Nanobody variants against FosX from Listeria innocua

A lone arginine sits among glutamates on a mostly helical patch of the fosfomycin resistance protein FosX from Listeria innocua serovar 6a. A nanobody that approaches this target meets acidic side chains, a few positive charges and some nonpolar surface. All structures and outcomes here are computed, and none is measured by experiment.

Target sequence: MISGLSHITLIVKDLNKTTTFLEEIFDAEEIYSSGDDTFSLSKEKFFLIAGLWICIMEGESLQERTYNHIAFQIQAEEMDEYIERIKSLGMEIKPERSRVKGEGRSVYFYDYDNHLFELHAGTLEERLKRYHK

Starting nanobody: QLQLVESGGGLVQPGGSLRLSCEASGFSVSTSGLGWYRQAPGKQRELVAFISSGSYLIYADSVKGRFTISRDNAKNTVYLQMNSLRPEDTAIYYCATRRRVSPDSIEKVWYWGKGTPVTVSS

The predicted pose of the binder on its target:
């Protein structure tokens, strides 16, 4: 039986730059670094974000941006603080689109390797209740 | 109390160098992330360089390869070495940090220095 999400792996060009991104925006906790260990094909680091295991591995960035993304759930009251964190690192936030009443607020931003992240202030349950009306 | 004091700005020719200093008091630079930000007339303030508490570095694309951020824990100071200066680098340069309001809050408060002006002109 699948018991949950184990981890997500992202390929990044600069492990140290992405470490700062994860730590400053998501309060990520670094729990492992390969360093210069030659046992892997790539240097890597492991983080926890709200208990989720995120692996980053050194490699080539994605060639282009797409809408494929990872969304983290936040409280609506926290949104402005996360926006400030993203801006404090000089990163561009994609413009917010119009929202219908009952739909949670979201912000979208790319990392340095064209991975799209979302912070979403809403739940699946709330979204489905709105759609049934 | 908590203060950030920038120094080292001035007038310099294109291609020249300057070293900015940000001396901190009321907290340790060894345990906090600090950034250098700049604001040119009529423009929004932008990140130039950032050093995390773990000594990881971020640079704006426009300064990568020319500017170096560093930290001296003994002097409680963060530096910005600016080489190969261009007229486009003309701005007021600020150092800044964000600190958590309380241990249980995600909210952070900005602490800014007063700024040090840099002019790159022939």
């Amino acid at each position: 039986m699948i018991s949950g999400l184990s981890h997500i792996t992202l390929i990044v060009k600069d492990l140290n730059k992405t470490t700062t991104f994860l730590e400053e925006i998501f309060d990520a906790e670094e729990i492992y670094s390969s360093g210069d260990d030659t046992f892997s094909l790539s240097k890597e680091k492991f983080f926890l974000i709200a208990g989720l295991w995120i692996c980053i591995m050194e490699g080539e960035s994605l060639q282009e941006r797409t809408y494929n993304h990872i969304a983290f759930q936040i409280q609506a009251e926290e949104m402005d603080e996360y926006i400030e964190r993203i801006k404090s690192l000089g990163m561009e936030i994609k413009p917010e689109r119009s929202r219908v009443k009952g739909e949670g607020r979201s912000v979208y931003f790319y990392d340095y390797d064209n991975h799209l992240f979302e912070l979403h202030a809403g739940t699946l349950e709330e979204r489905l209740k709105r759609y049934h009306k | 109390q908590l203060q950030l004091v920038e120094s080292g700005g001035g007038l310099v020719q294109p291609g020249g160098s300057l070293r900015l200093s940000c001396e901190a008091s009321g907290f340790s630079v060894s345990t906090s992330g600090l950034g250098w930000y700049r604001q040119a007339p009529g423009k929004q303030r932008e990140l130039v360089a950032f050093i995390s508490s773990g000594s990881y570095l971020i640079y704006a694309d426009s300064v990568k390869g020319r500017f170096t951020i560093s930290r001296d824990n003994a002097k409680n100071t963060v530096y910005l070495q600016m080489n190969s200066l261009r007229p486009e680098d003309t701005a007021i340069y600020y150092c800044a940090t964000r600190r958590r309001v309380s241990p249980d809050s995600i909210e952070k408060v900005w602490y800014w220095g007063k700024g040090t002006p840099v002019t790159v002109s022939s």

Numbering is sequential along each chain, which makes that target arginine Arg85. Each variant is made from the current lead, the best binder so far, and compared with it. Only substitutions that improve on the lead are kept.

The first variant, S52Y with Y56N in CDR2, is predicted to underperform the starting design. Binder Ser52 only grazes target Thr20 and Glu24, while binder Tyr56 rests on target Asn16 and Thr19 and hydrogen bonds to Lys45. The variant cannot be placed reliably, so its contacts offer no explanation.

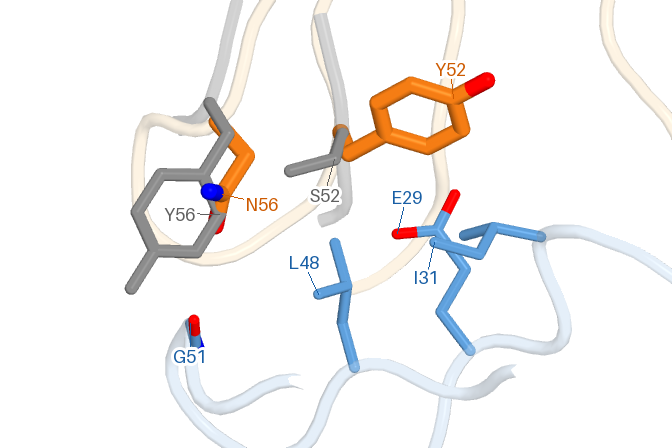
Y56N and S52Y near target Glu29, Ile31, Leu48 and Gly51, with the old binder overlaid on the new pose, old side chains gray, new ones orange and target residues blue. The close-ups each come from a single predicted structure, whose polar contacts are dashed; the text goes by what most predictions agree on, which may be fewer bonds.

For Y56D, predicted affinity improves, and this variant becomes the current lead. Aspartate keeps the packing against target Asn16 but gives up Thr19 and Lys45. A negative charge may suit the nearby target lysines, although no salt bridge appears and the contacts leave the gain unexplained.

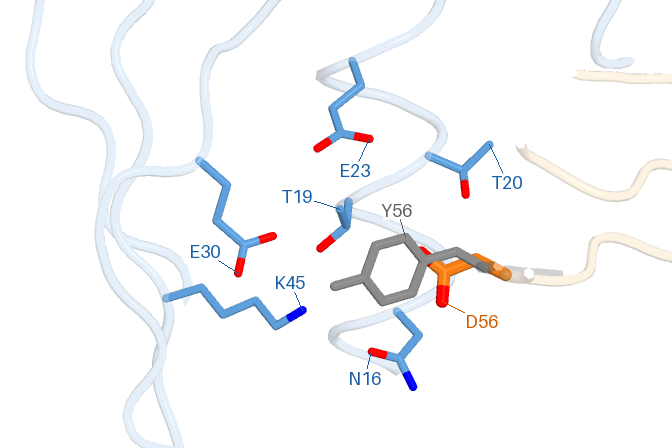
Y56D with target Asn16, Thr19, Thr20 and Lys45.

I58Y in CDR2 with I106M in CDR3 is expected to disfavor binding. In the lead, Ile58 lies against target Lys17, Thr20 and Leu89. Binder Ile106 packs against target Glu78, Glu81 and Tyr82, and its backbone hydrogen bonds to Arg85. The variant docks differently, with its tyrosine on target Ile31 and its methionine on Glu24 and Leu89. Either substitution could be responsible.

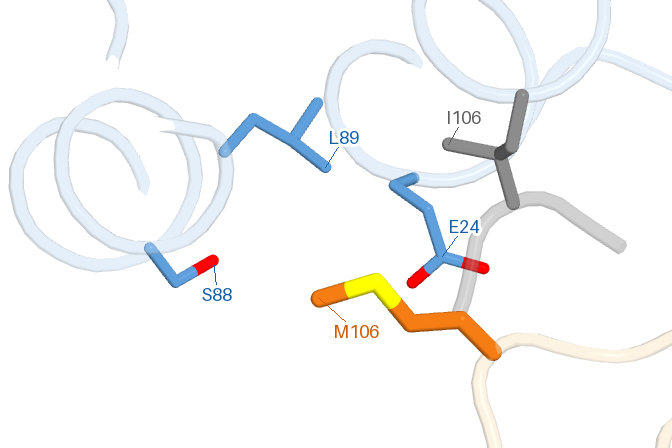
I106M near target Glu24, Ser88 and Leu89, with the old binder overlaid.

G54K in CDR2 is predicted to outperform the current lead and is carried forward. Glycine makes no lasting contact, whereas lysine lies along target Glu23 and forms salt bridges with both Glu23 and Glu30. Its flexible stem and charged tip probably let it supply packing and charge pairing together.

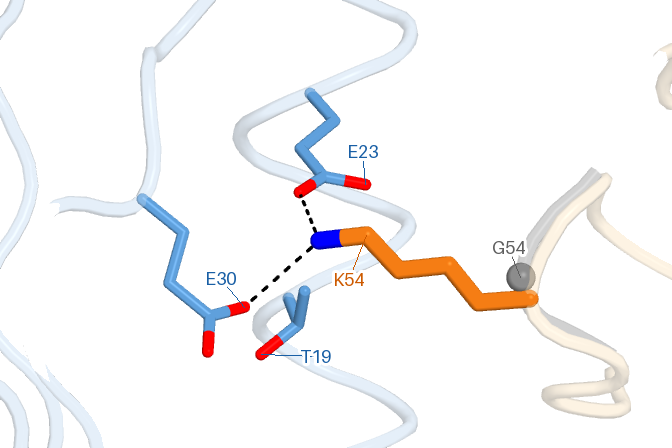
G54K with target Thr19, Glu23 and Glu30.

With K54H, modelled affinity falls sharply. Histidine is shorter and mostly neutral, and a hydrogen bond to target Glu23 replaces the salt bridges. The binder shifts, lifting its Ile58 off target Lys17 and Thr20. New salt bridges to target Glu84 and Asp27 apparently do not compensate.

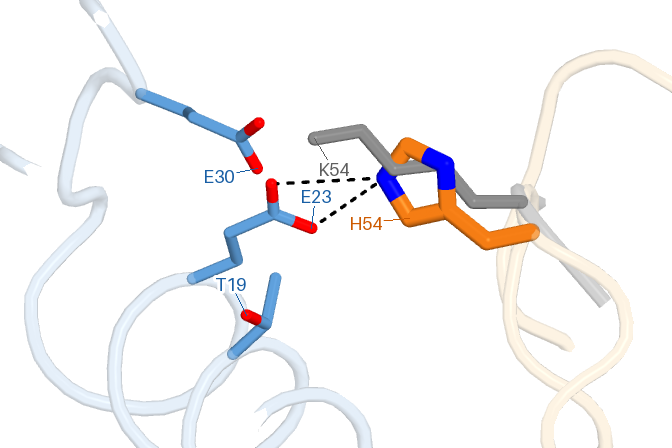
K54H with target Thr19, Glu23 and Glu30.

G33S in CDR1 with D56Y is computed to favor binding, and both join Lys54 in the current lead. Serine adds a hydrogen bond to target Glu24 where glycine has no steady partner, and the restored tyrosine covers target Thr19 as well as Asn16. Since aspartate earlier ranks above tyrosine, the serine is a plausible source of the gain, but no variant tests it alone.

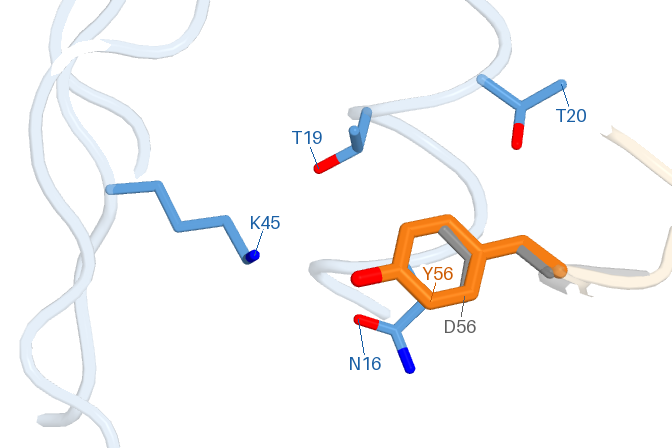
D56Y with target Asn16, Thr19, Thr20 and Lys45.

I58L with K108H is predicted to underperform the current lead. Leucine keeps the contacts with target Lys17 and Thr20. In CDR3, the backbone of Lys108 hydrogen bonds to target Glu81, while the replacing histidine bonds to Glu81 and Arg85. Binder Arg98 also moves its salt bridge from target Glu81 to Glu24. That rearrangement may be costly, but the substitutions cannot be separated.

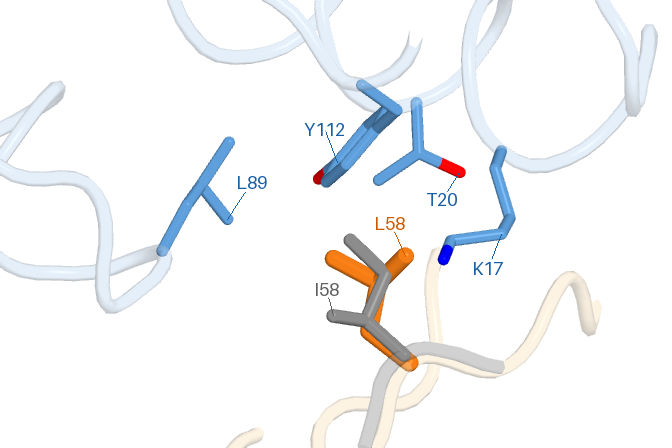
I58L with target Lys17, Thr20, Leu89 and Tyr112.

For W110R in CDR3, predicted affinity is severely compromised. Tryptophan hydrogen bonds to target Glu84 and rests on Ser88. Arginine instead pairs with target Glu30 and Asp36 in a different docking arrangement, which suggests that added charge cannot replace the fit of the large ring.

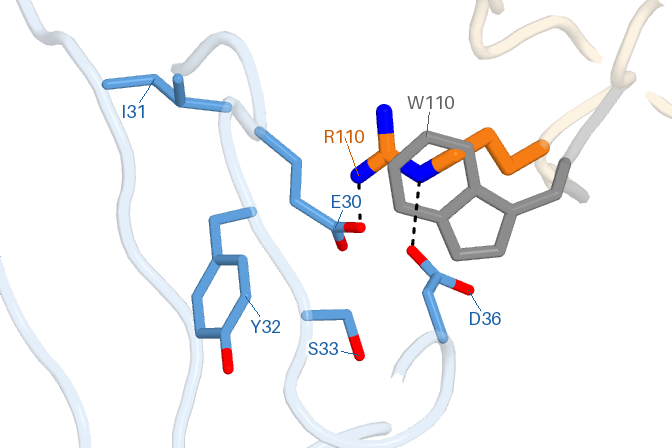
W110R near target Glu30, Tyr32 and Asp36, with the old binder overlaid.

I106P is expected to disfavor binding strongly. Proline keeps none of isoleucine's contacts with target Glu78, Glu81, Tyr82 and Arg85, perhaps because its ring constrains the loop backbone. The binder shifts, and even its Lys54, in another loop, stops packing against target Glu23.

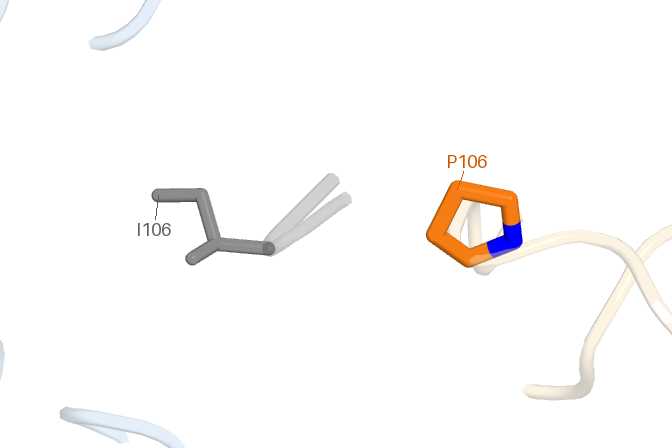
I106P with the old binder overlaid and no target residue close enough to draw.

K54Y is predicted to fall far below the current lead. The salt bridges to target Glu23 and Glu30 vanish, and the binder settles differently, with tyrosine touching target Ala50 and Gly51 and bonding to their backbone. A neutral ring seems a poor partner for the acidic pair.

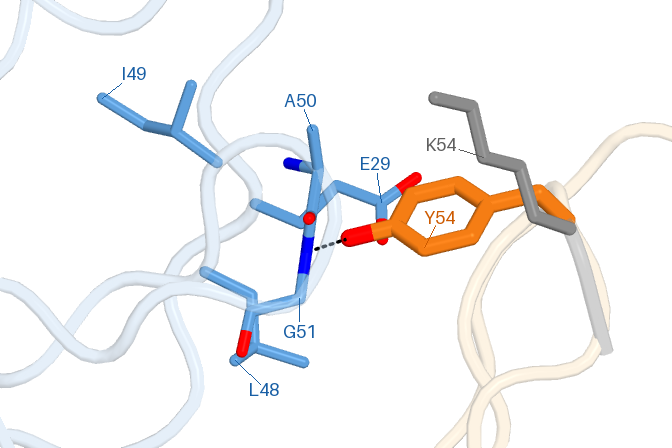
K54Y near target Leu48, Ala50 and Gly51, with the old binder overlaid.

For R99Q with I106G, computed affinity is greatly reduced. Binder position 99 has no stable contact before or after, while glycine loses everything that Ile106 holds on the target helix. The binder shifts much as it does with proline. This points toward position 106, though an effect of R99Q cannot be excluded.

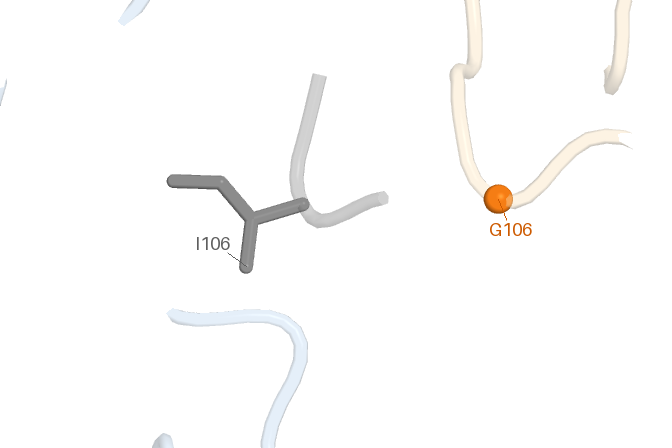
I106G with the old binder overlaid and no target residue close enough to draw.

I58L with I106T is modelled as disfavoring binding. Leucine adds target Leu89 and Tyr112 to the existing contacts. Threonine retains target Tyr82 and the backbone bond to Arg85, but trades packing against Glu78 and Glu81 for a hydrogen bond to Glu78. The smaller nonpolar surface may matter, although either substitution could contribute.

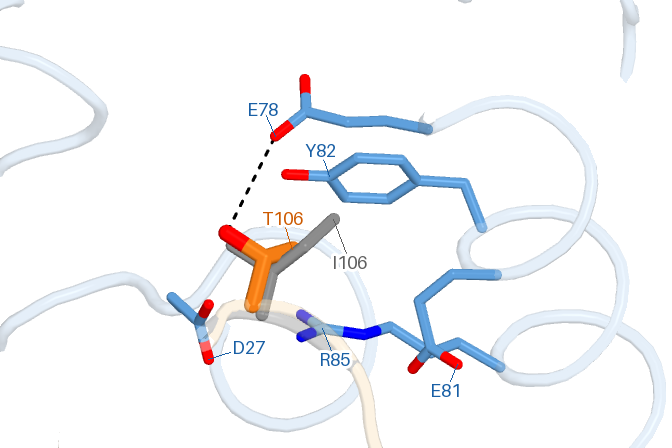
I106T with target Glu78, Glu81, Tyr82 and Arg85.

I58L with K108N is predicted to underperform the current lead by a wide margin. In the lead, these positions touch target Lys17, Thr20 and Glu81. The variant yields no trustworthy arrangement, so we cannot tell which contacts survive.

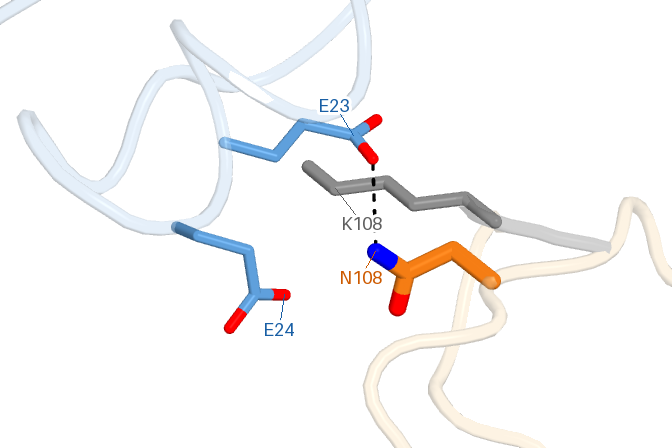
K108N near target Glu23 and Glu24, with the old binder overlaid.

For K54R, expected affinity drops steeply. Arginine still forms salt bridges with target Glu23 and Glu30, but no longer packs against Glu23. The binder shifts, and its Arg98 loses target Glu81. Charge alone therefore seems insufficient, and lysine's slimmer shape probably matters too.

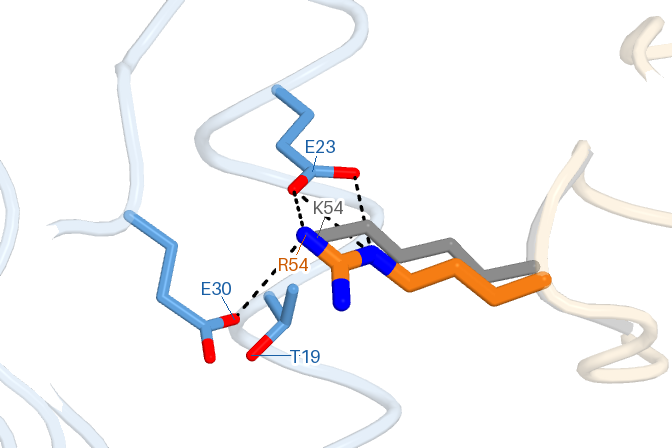
K54R with target Thr19, Glu23 and Glu30.

K108R has a roughly neutral influence on predicted binding, so the lead keeps lysine. Arginine preserves the backbone bond to target Glu81, packs against it and adds salt bridges to Glu24 and Asp27, while staying near the like charge of Arg85. The contacts do not explain why these additions bring no gain.

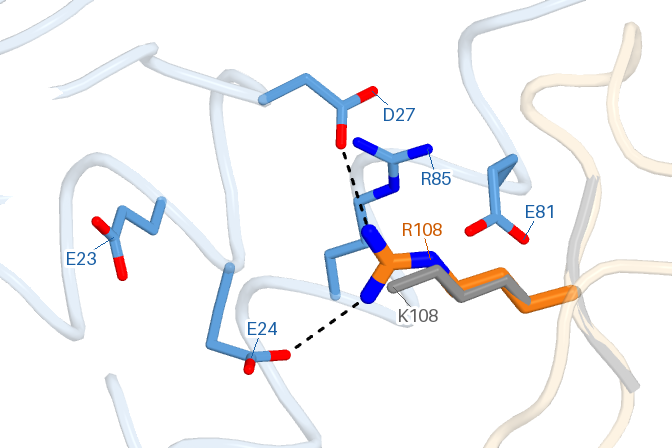
K108R with target Glu24, Asp27, Glu81 and Arg85.

I106V is predicted to trail the current lead by a large margin. Valine, just one carbon smaller, keeps target Glu78 and the backbone bond to Arg85 but loses Glu81 and Tyr82. Binder Lys108 also displaces Arg100 as the partner of target Asp27. Isoleucine's extra reach appears important for filling this surface.

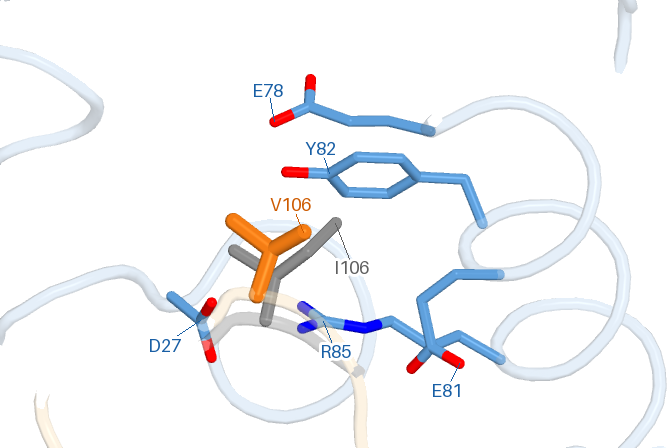
I106V with target Glu78, Glu81, Tyr82 and Arg85.

With R98L in CDR3, modelled affinity is heavily compromised. Leucine removes a positive charge from beside target Arg85, but also removes the salt bridge to Glu81. The binder docks differently, with leucine against target Glu30, suggesting that the bridge is worth more than relief from repulsion.

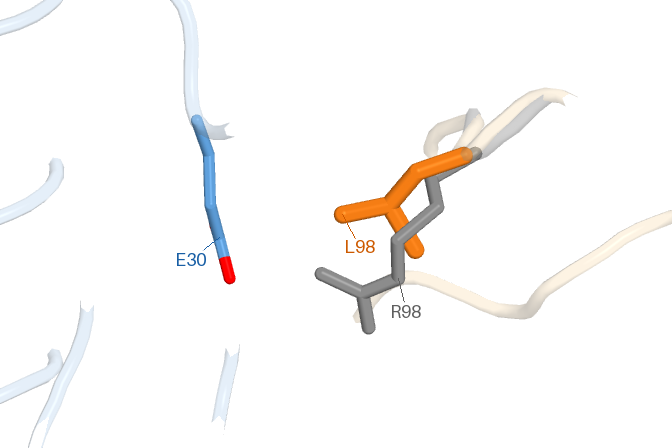
R98L near target Glu30, with the old binder overlaid.

W110H is computed to disfavor binding strongly. Histidine keeps the hydrogen bond to target Glu84 but packs against that residue instead of Ser88, and binder Lys108 loses its backbone bond to target Glu81. Tryptophan's broad ring thus seems to matter beyond its hydrogen bond.

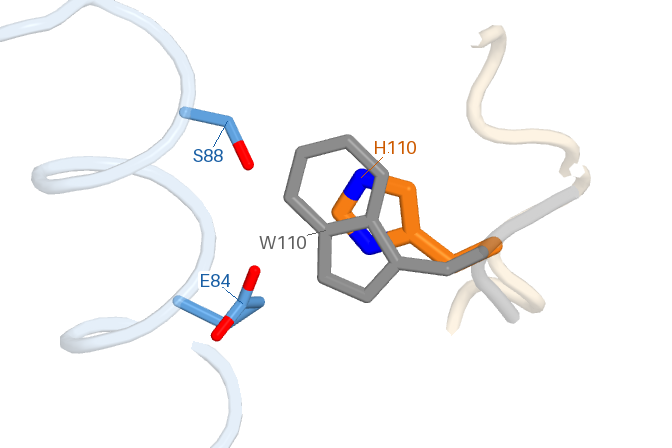
W110H with target Glu84 and Ser88.

The best design overall carries G33S and G54K, with position 56 back at its starting tyrosine. It is predicted to bind far better than the start, and its interface is modelled with confidence.

Final nanobody: QLQLVESGGGLVQPGGSLRLSCEASGFSVSTSSLGWYRQAPGKQRELVAFISSKSYLIYADSVKGRFTISRDNAKNTVYLQMNSLRPEDTAIYYCATRRRVSPDSIEKVWYWGKGTPVTVSS

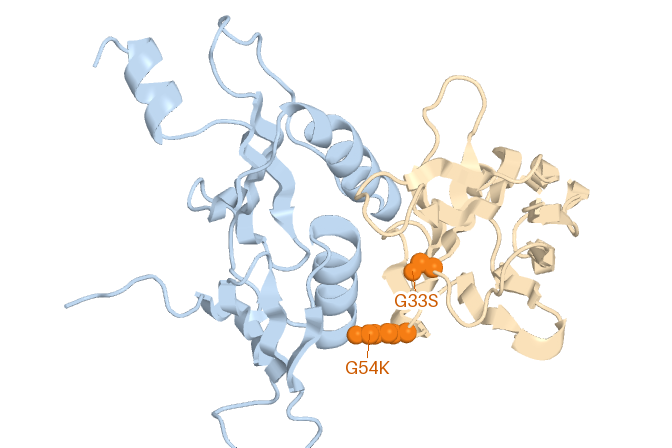
The whole final complex, with the target pale blue, the binder pale orange and side chains that differ from the start as orange spheres.

Against this target, the predictions favor well-placed positive charges supported by close packing. Binder position 54 prefers lysine, facing target Glu23 and Glu30, over glycine, histidine, tyrosine and even arginine. In CDR3, the favored residues are Arg98 for pairing with target Glu81, Ile106 for covering target Glu78, Glu81 and Tyr82, and Trp110 for spanning target Glu84 and Ser88.

Around these, the best design offers a small hydrogen bond donor, Ser33, to target Glu24. Binder position 108 accepts lysine or arginine, and leads carry either aspartate or tyrosine at 56. Ile58 is the safer choice in the binder, though it is changed only alongside other positions. Binder Tyr37, Leu47 and Phe50 together cover target Ser88 to Gly90 and are never varied. The predictions argue against shrinking the side chains at 106 or 110, removing the charge at 54 or 98, and assuming that extra salt bridges must improve a design.